The target is a bacterial DUF1801 domain-containing protein.

Target sequence: MVKETDTYYLNISEPNRCTLLALRDVILDLDETIIEFLKHKIPCFEYGGKVFCYLWIDKETNKPCILMQEGKKLNHLDLEKTKHKQIEIFRINPNEDLPIKKIISVLNTGLEFLKKE

Starting binder: VDPRYPTLRDLARDVLRHLERGFESHPERYDRLHRALRGYIVSVAGREIMGLLYLARESEEAREKLRAFLRAYLAQPPQ

The predicted pose of the binder on its target:
Amino acid sequence: MVKETDTYYLNISEPNRCTLLALRDVILDLDETIIEFLKHKIPCFEYGGKVFCYLWIDKETNKPCILMQEGKKLNHLDLEKTKHKQIEIFRINPNEDLPIKKIISVLNTGLEFLKKE
Amino acid sequence: VDPRYPTLRDLARDVLRHLERGFESHPERYDRLHRALRGYIVSVAGREIMGLLYLARESEEAREKLRAFLRAYLAQPPQ
């Protein structure tokens, strides 16, 4: 059965699609209780009923991004501020090797924040 | 890295064999191959194979693209 999130990824052109799918797997591998669904028409990942992060393509740059829901509270050096009060962004170049150590650091920081609440 | 697949080329060969033997009848093979590809997602080639494998369950177009990618990848000399 095709899930609603699968339809989102199927409609994305390369190199963005494979990059987003790789990030999806990294996120889901952090904890078996993380669930994925569409919220605001983009993939949303929740931990314990709380929004953890989103995957997104910034239309202005055409780059894959991780949106950290509680980004401002994390104070992580690799996250950039957005117009949103809490959400901060990690931008990815899909034509290069993933900065996997930085990606995991950002994601673990956010997940550990949610676990302490 | 899965010890059965010490290189991406080894894994790519097994993915191609899986496609040629009938993808949908062997869900345990899919799960194994998908898990093994997680060890190679840093590279562009590894991500492309994994992304196409994800889509290949539900899309004949993705299966065709994956076969073509794998054949081209494997025709190149090893790194």

All structures and outcomes here come from a prediction model, and real binding may differ.

## Round 1: R47A

The binder's R47 lies against the target's C18, A22 and L98 and hydrogen-bonds to the backbone of P94 and E96. Is it fair to say that R47A improves on the starting design, the first baseline?

No, it is predicted to bind far worse, and the model cannot place it reliably. Alanine probably leaves this site unfilled.

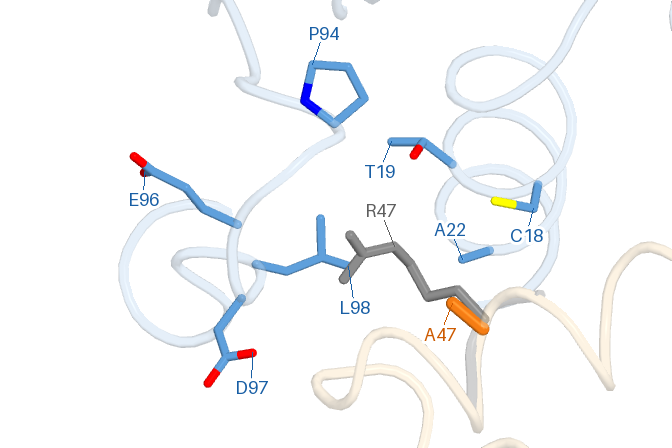
R47A overlaid on the baseline pose, with the old side chain gray, the new one orange and target residues including C18, P94 and E96 blue. Dashes in these pictures mark polar contacts in a single prediction; the description keeps to bonds found in a majority of the models.

## Round 2: I41M/V42F

In the binder's loop, I41 touches target A22, while V42 meets target D97 and I100 and shares a backbone hydrogen bond with L98. Is it true that I41M/V42F weakens binding?

Yes, predicted binding is weaker, and the pose becomes uncertain. The loop may lack room for these side chains, though neither mutation is tested alone.

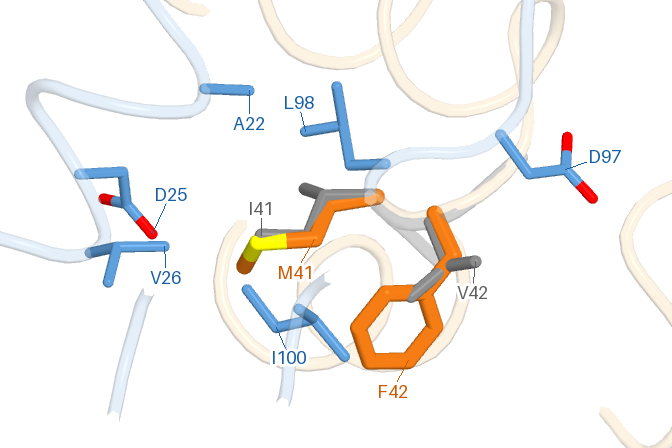
I41M/V42F near target A22, D97, L98 and I100.

## Round 3: M50H

M50, on the binder's third helix, rests on target A22 and D25. After M50H, how does the binder compare with the baseline?

It is predicted to bind far better and becomes the baseline. H50 hydrogen-bonds to D25, suggesting that this carboxylate suits a polar ring better than a hydrophobic chain. Binder R38 gains a salt bridge to D25 and R47 a hydrogen bond to target T19, while binder H34 loses its bond to D25.

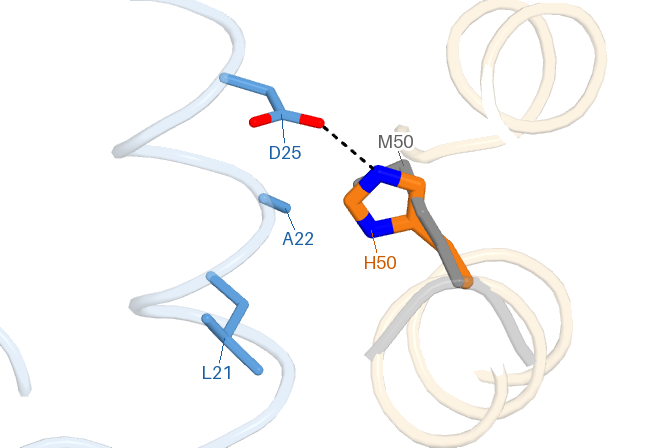
M50H beside target L21, A22 and D25.

## Round 4: R47K/E48Q

Binder R47 and E48 both touch target C18, with R47 also reaching A22 and L98. Would R47K/E48Q outcompete the baseline?

No, the prediction suggests it would lose. K47 keeps the hydrogen bonds to target T19, P94 and E96 but leaves A22 and L98, and Q48 only grazes C18. Looser packing from either mutation could be responsible.

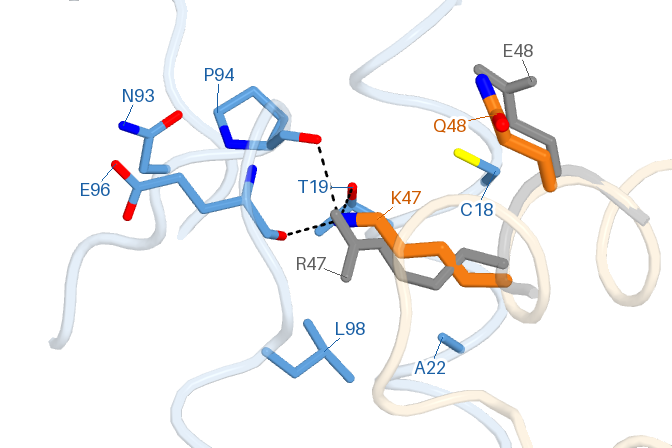
R47K/E48Q with target C18, T19, P94 and E96.

## Round 5: R38N

R38, on the binder's second helix, forms salt bridges with target D25 and D29. Does R38N impair binding?

No, predicted binding is about the same, and the baseline stays. N38 hardly reaches either aspartate, so those bridges seem to add little, perhaps because water competes for the charges.

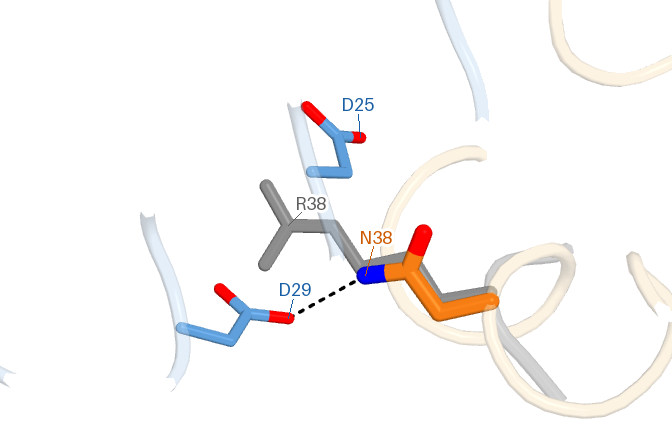
R38N opposite target D25 and D29.

## Round 6: R47Q

Binder R47 spans the target's C18, T19 and A22 and the loop carrying P94, E96 and L98. Can R47Q be called an improvement on the baseline?

No, it is expected to bind far worse. Q47 still touches A22 and L98 but loses the C18 contact and arginine's hydrogen bonds. In this design, the shorter, neutral side chain apparently anchors the helix poorly.

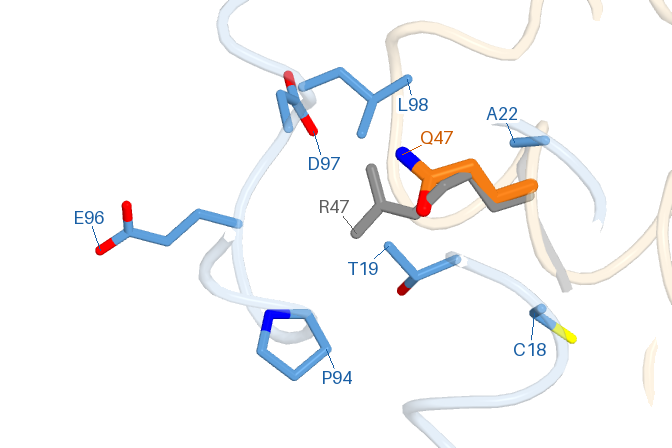
R47Q among target C18, A22, P94 and L98.

## Round 7: R38F/R47G

Binder R38 pairs with target D25 and D29, and R47 bonds to target T19, P94 and E96. Is it true that R38F/R47G makes a weaker binder?

Yes, far weaker by prediction, with no dependable pose. Losing the side chain at 47 is the likelier cause, given R47A, although R38F may contribute.

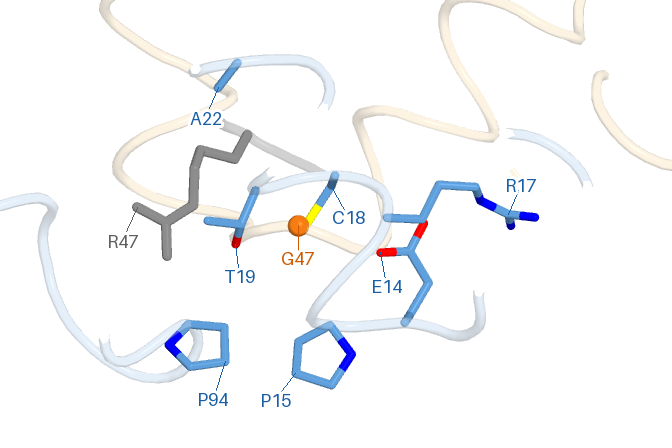
R47G overlaid on the baseline pose, near target C18, T19, A22 and P94.

## Round 8: H50Y

Binder H50 sits against target D25 and hydrogen-bonds to it. How does the design compare with the baseline following H50Y?

Its computed binding is far worse. Y50 still bonds to D25 and also touches target A22, while binder E58 loses a contact with target V2. These contacts do not explain so large a drop, though the bigger ring may fit awkwardly.

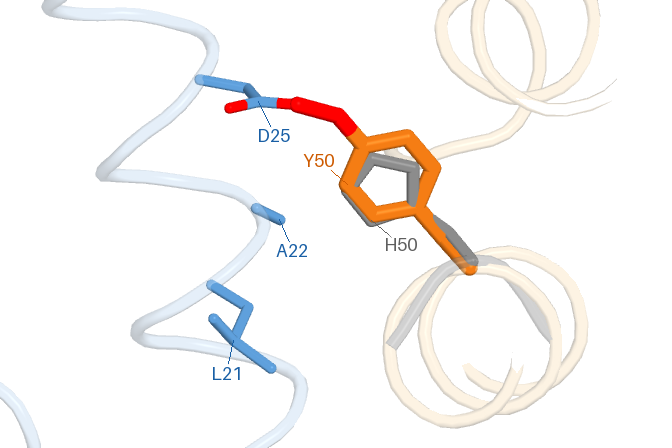
H50Y beside target L21, A22 and D25.

## Round 9: V44P/E48R

Early in the binder's third helix, V44 contacts target N95 and E96, and E48 touches target C18. Would V44P/E48R beat the baseline to the target?

Plausibly yes: it is predicted to bind better and becomes the baseline. P44 rests on E96, while R48 keeps C18 and adds a salt bridge to target E14. Proline may steady the start of the helix, and the charge reversal may suit E14, but their effects cannot be separated here.

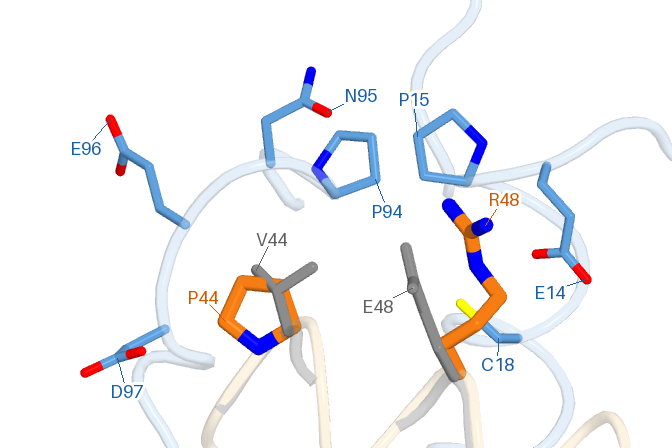
V44P/E48R with target E14, C18, N95 and E96.

## Round 10: H26Y/V42A

The binder's loop residue H26 has no lasting target contact, whereas V42 meets target D97, L98 and I100. Does H26Y/V42A harm binding?

No, modelled binding is essentially intact, though the pair is not kept. Y26 also makes no steady contact. A42 retains the I100 contact and the backbone bond to L98, which may matter more than side-chain bulk.

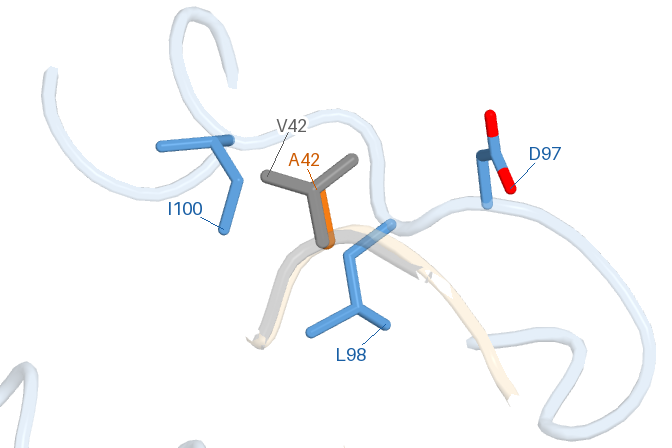
V42A next to target D97, L98 and I100.

## Round 11: S43T

S43, in the binder's loop, only brushes target D97. Is S43T a better binder than the baseline?

No, the two are predicted to be about equal, so serine stays. T43 is similarly peripheral, and its extra methyl group seems to find nothing to hold.

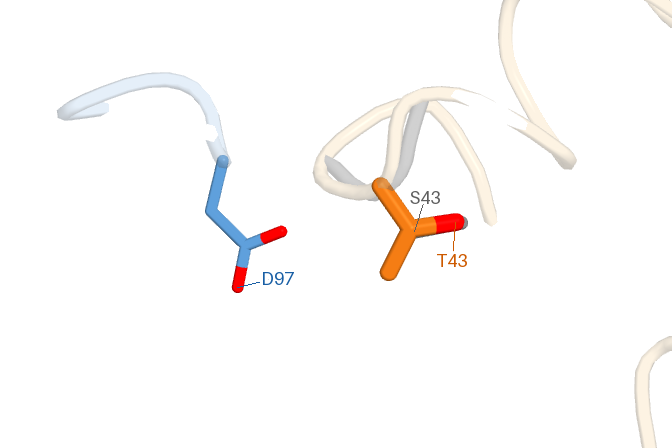
S43T near target D97.

## Round 12: E58V

E58, late in the binder's third helix, has no persistent target contact in this baseline. Where does E58V leave the design by comparison?

It binds better in the model and becomes the baseline. V58 nestles against target V2, and binder R57 gains a salt bridge to target D6 as binder Y54 stops packing there. A small hydrophobic group probably suits V2, and removing a negative charge near D6 may help too.

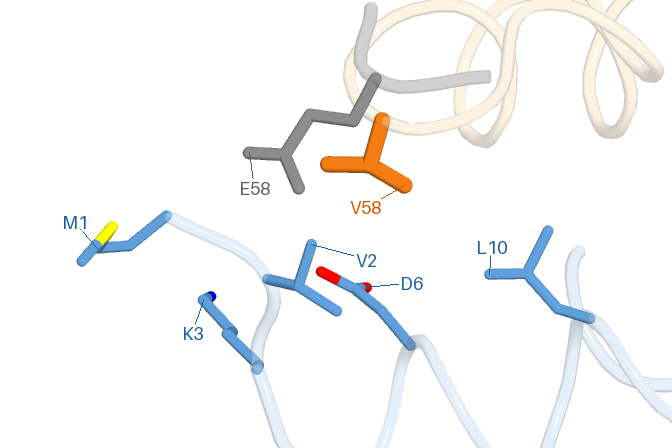
E58V with target M1, V2, K3, D6 and L10.

## Round 13: R47Q

Binder R47 still lies against target C18, A22 and L98 and bonds to the backbone of P94 and E96. Would R47Q outcompete the present baseline?

Probably not; they look evenly matched in the prediction, and R47 stays. Q47 loses the backbone bonds but this time touches C18 and L98 and hydrogen-bonds to target T19. The same mutation was very costly in round 6, so the changes adopted since may reduce reliance on arginine.

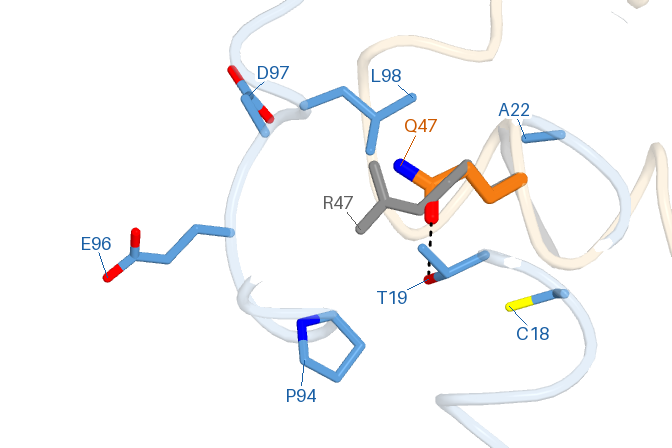
R47Q among target C18, T19, A22 and L98.

## Round 14: R38K/R47K

Binder R38 touches target V26 and pairs with D29, while R47 links the target's C18 and A22 to its P94 loop. Is it true that R38K/R47K weakens binding?

No, predicted binding barely shifts, and the baseline stands. K38 keeps the D29 bridge. K47 packs against target C18, A22 and L98 and bonds to T19 and P94. This packing is fuller than in round 4, which may explain the tolerance.

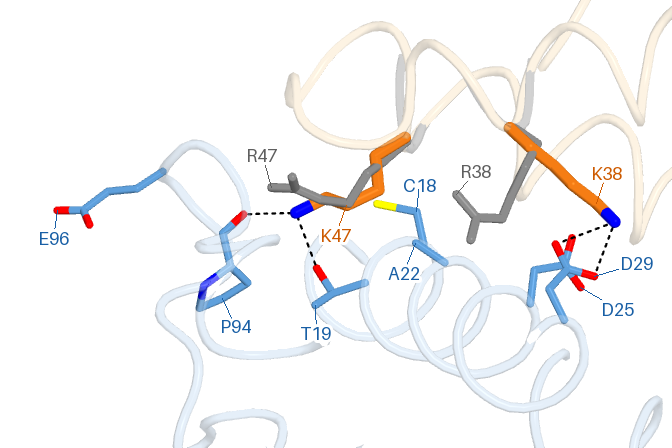
R38K/R47K with target C18, T19, D25, D29 and P94.

## Round 15: R48M

Binder R48 leans on target E14 and forms a salt bridge with it. Does R48M impair binding?

No, it is expected to bind comparably, and R48 stays. M48 touches E14 without the bridge. The gain in round 9 may therefore owe more to removing glutamate, or adding proline, than to a positive charge.

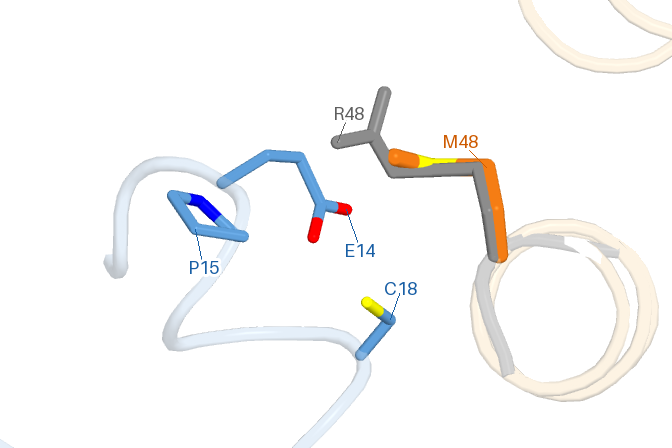
R48M beside target E14, P15 and C18.

## Round 16: L19V/V58F

L19, in the binder's first helix, makes no regular target contact, and V58 touches target V2. Does L19V/V58F count as an improvement?

No, it is predicted to bind worse. F58 spreads across target V2, D6 and L10, but binder Y54 loses its hydrogen bond and packing with target R24. The ring may displace the helix, or L19V may disturb the binder's fold.

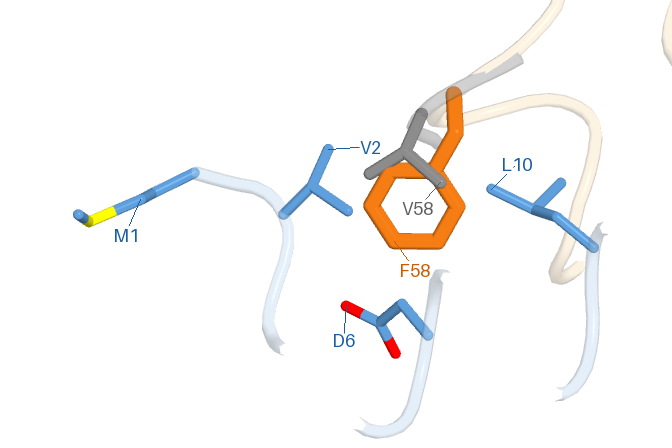
V58F against target M1, V2, D6 and L10.

## Round 17: R48G/L55F

Binder R48 pairs with target E14, and L55 sits among target L10, R17 and L21. Is it true that R48G/L55F gives a weaker binder?

Yes, according to the model. G48 scarcely meets the target, and F55 leaves R17 and reaches target D6 and Y9. Binder Y54 loses its bond to target R24, R57 its bridge to D6, and V58 its contact with V2. Crowding by phenylalanine or a helix loosened by glycine could be at fault.

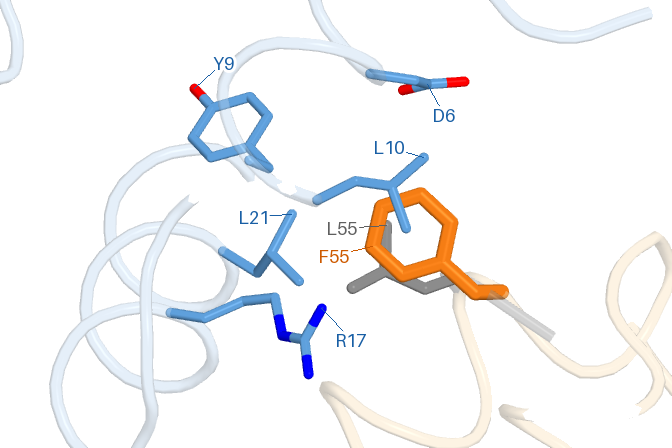
L55F among target D6, Y9, L10, R17 and L21.

## Round 18: H50V

Binder H50 still hydrogen-bonds to target D25. Following H50V, how does binding compare with the baseline?

It is predicted to be worse. V50 makes only glancing contact with D25, probably because its short side chain offers no hydrogen-bond donor.

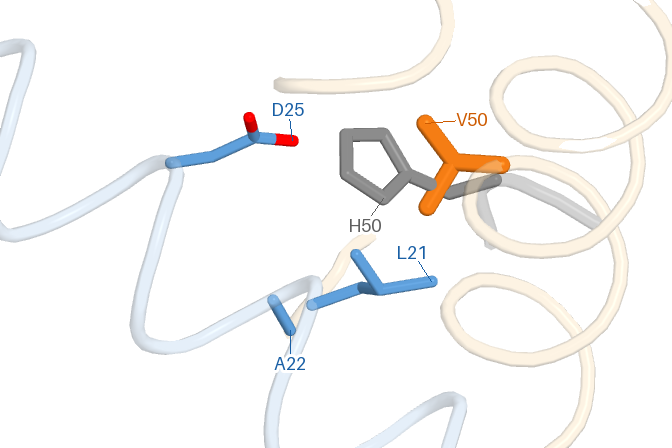
H50V beside target L21, A22 and D25.

## What does this target want from a binder?

The best design carries V44P/E48R/M50H/E58V. It is predicted to bind far better than the start, with a confidently modelled interface.

Its sequence: VDPRYPTLRDLARDVLRHLERGFESHPERYDRLHRALRGYIVSPAGRRIHGLLYLARVSEEAREKLRAFLRAYLAQPPQ

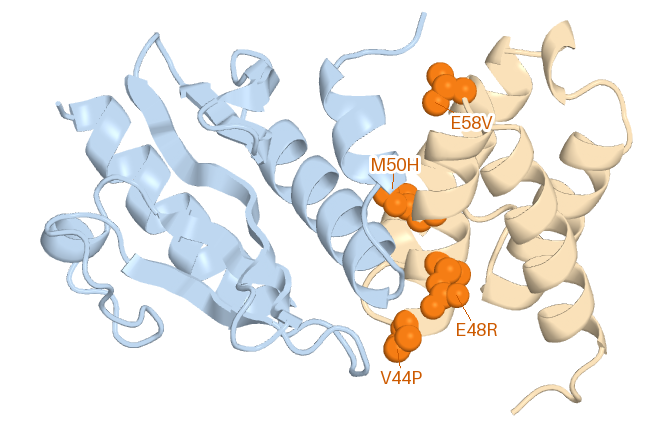
The final complex, with the target pale blue, the binder pale orange and side chains that differ from the start as orange spheres.

The predictions favor an interface carried by the binder's third helix and the loop before it. Their clearest preference is histidine at 50, facing target D25; methionine, valine and even hydrogen-bonding tyrosine do worse. At 47 they favor arginine, reaching between target C18 and L98 to the loop backbone. Glutamine, and lysine in a paired mutation, match it only once positions 44, 48 and 58 have changed.

They also favor valine over glutamate at binder position 58, beside target V2, and proline at 44 together with arginine or methionine at 48. Binder Y54 and L55 cover the patch around target L21, while position 42 supplies a backbone bond to target L98 with either valine or alanine. The salt bridges from binder positions 38 and 48 appear dispensable.

The predictions argue against stripping the side chain from binder position 47. They also caution against phenylalanine at 42, 55 or 58, although each appears only alongside another mutation. A larger side chain can touch more of the target while its neighbors lose their hold.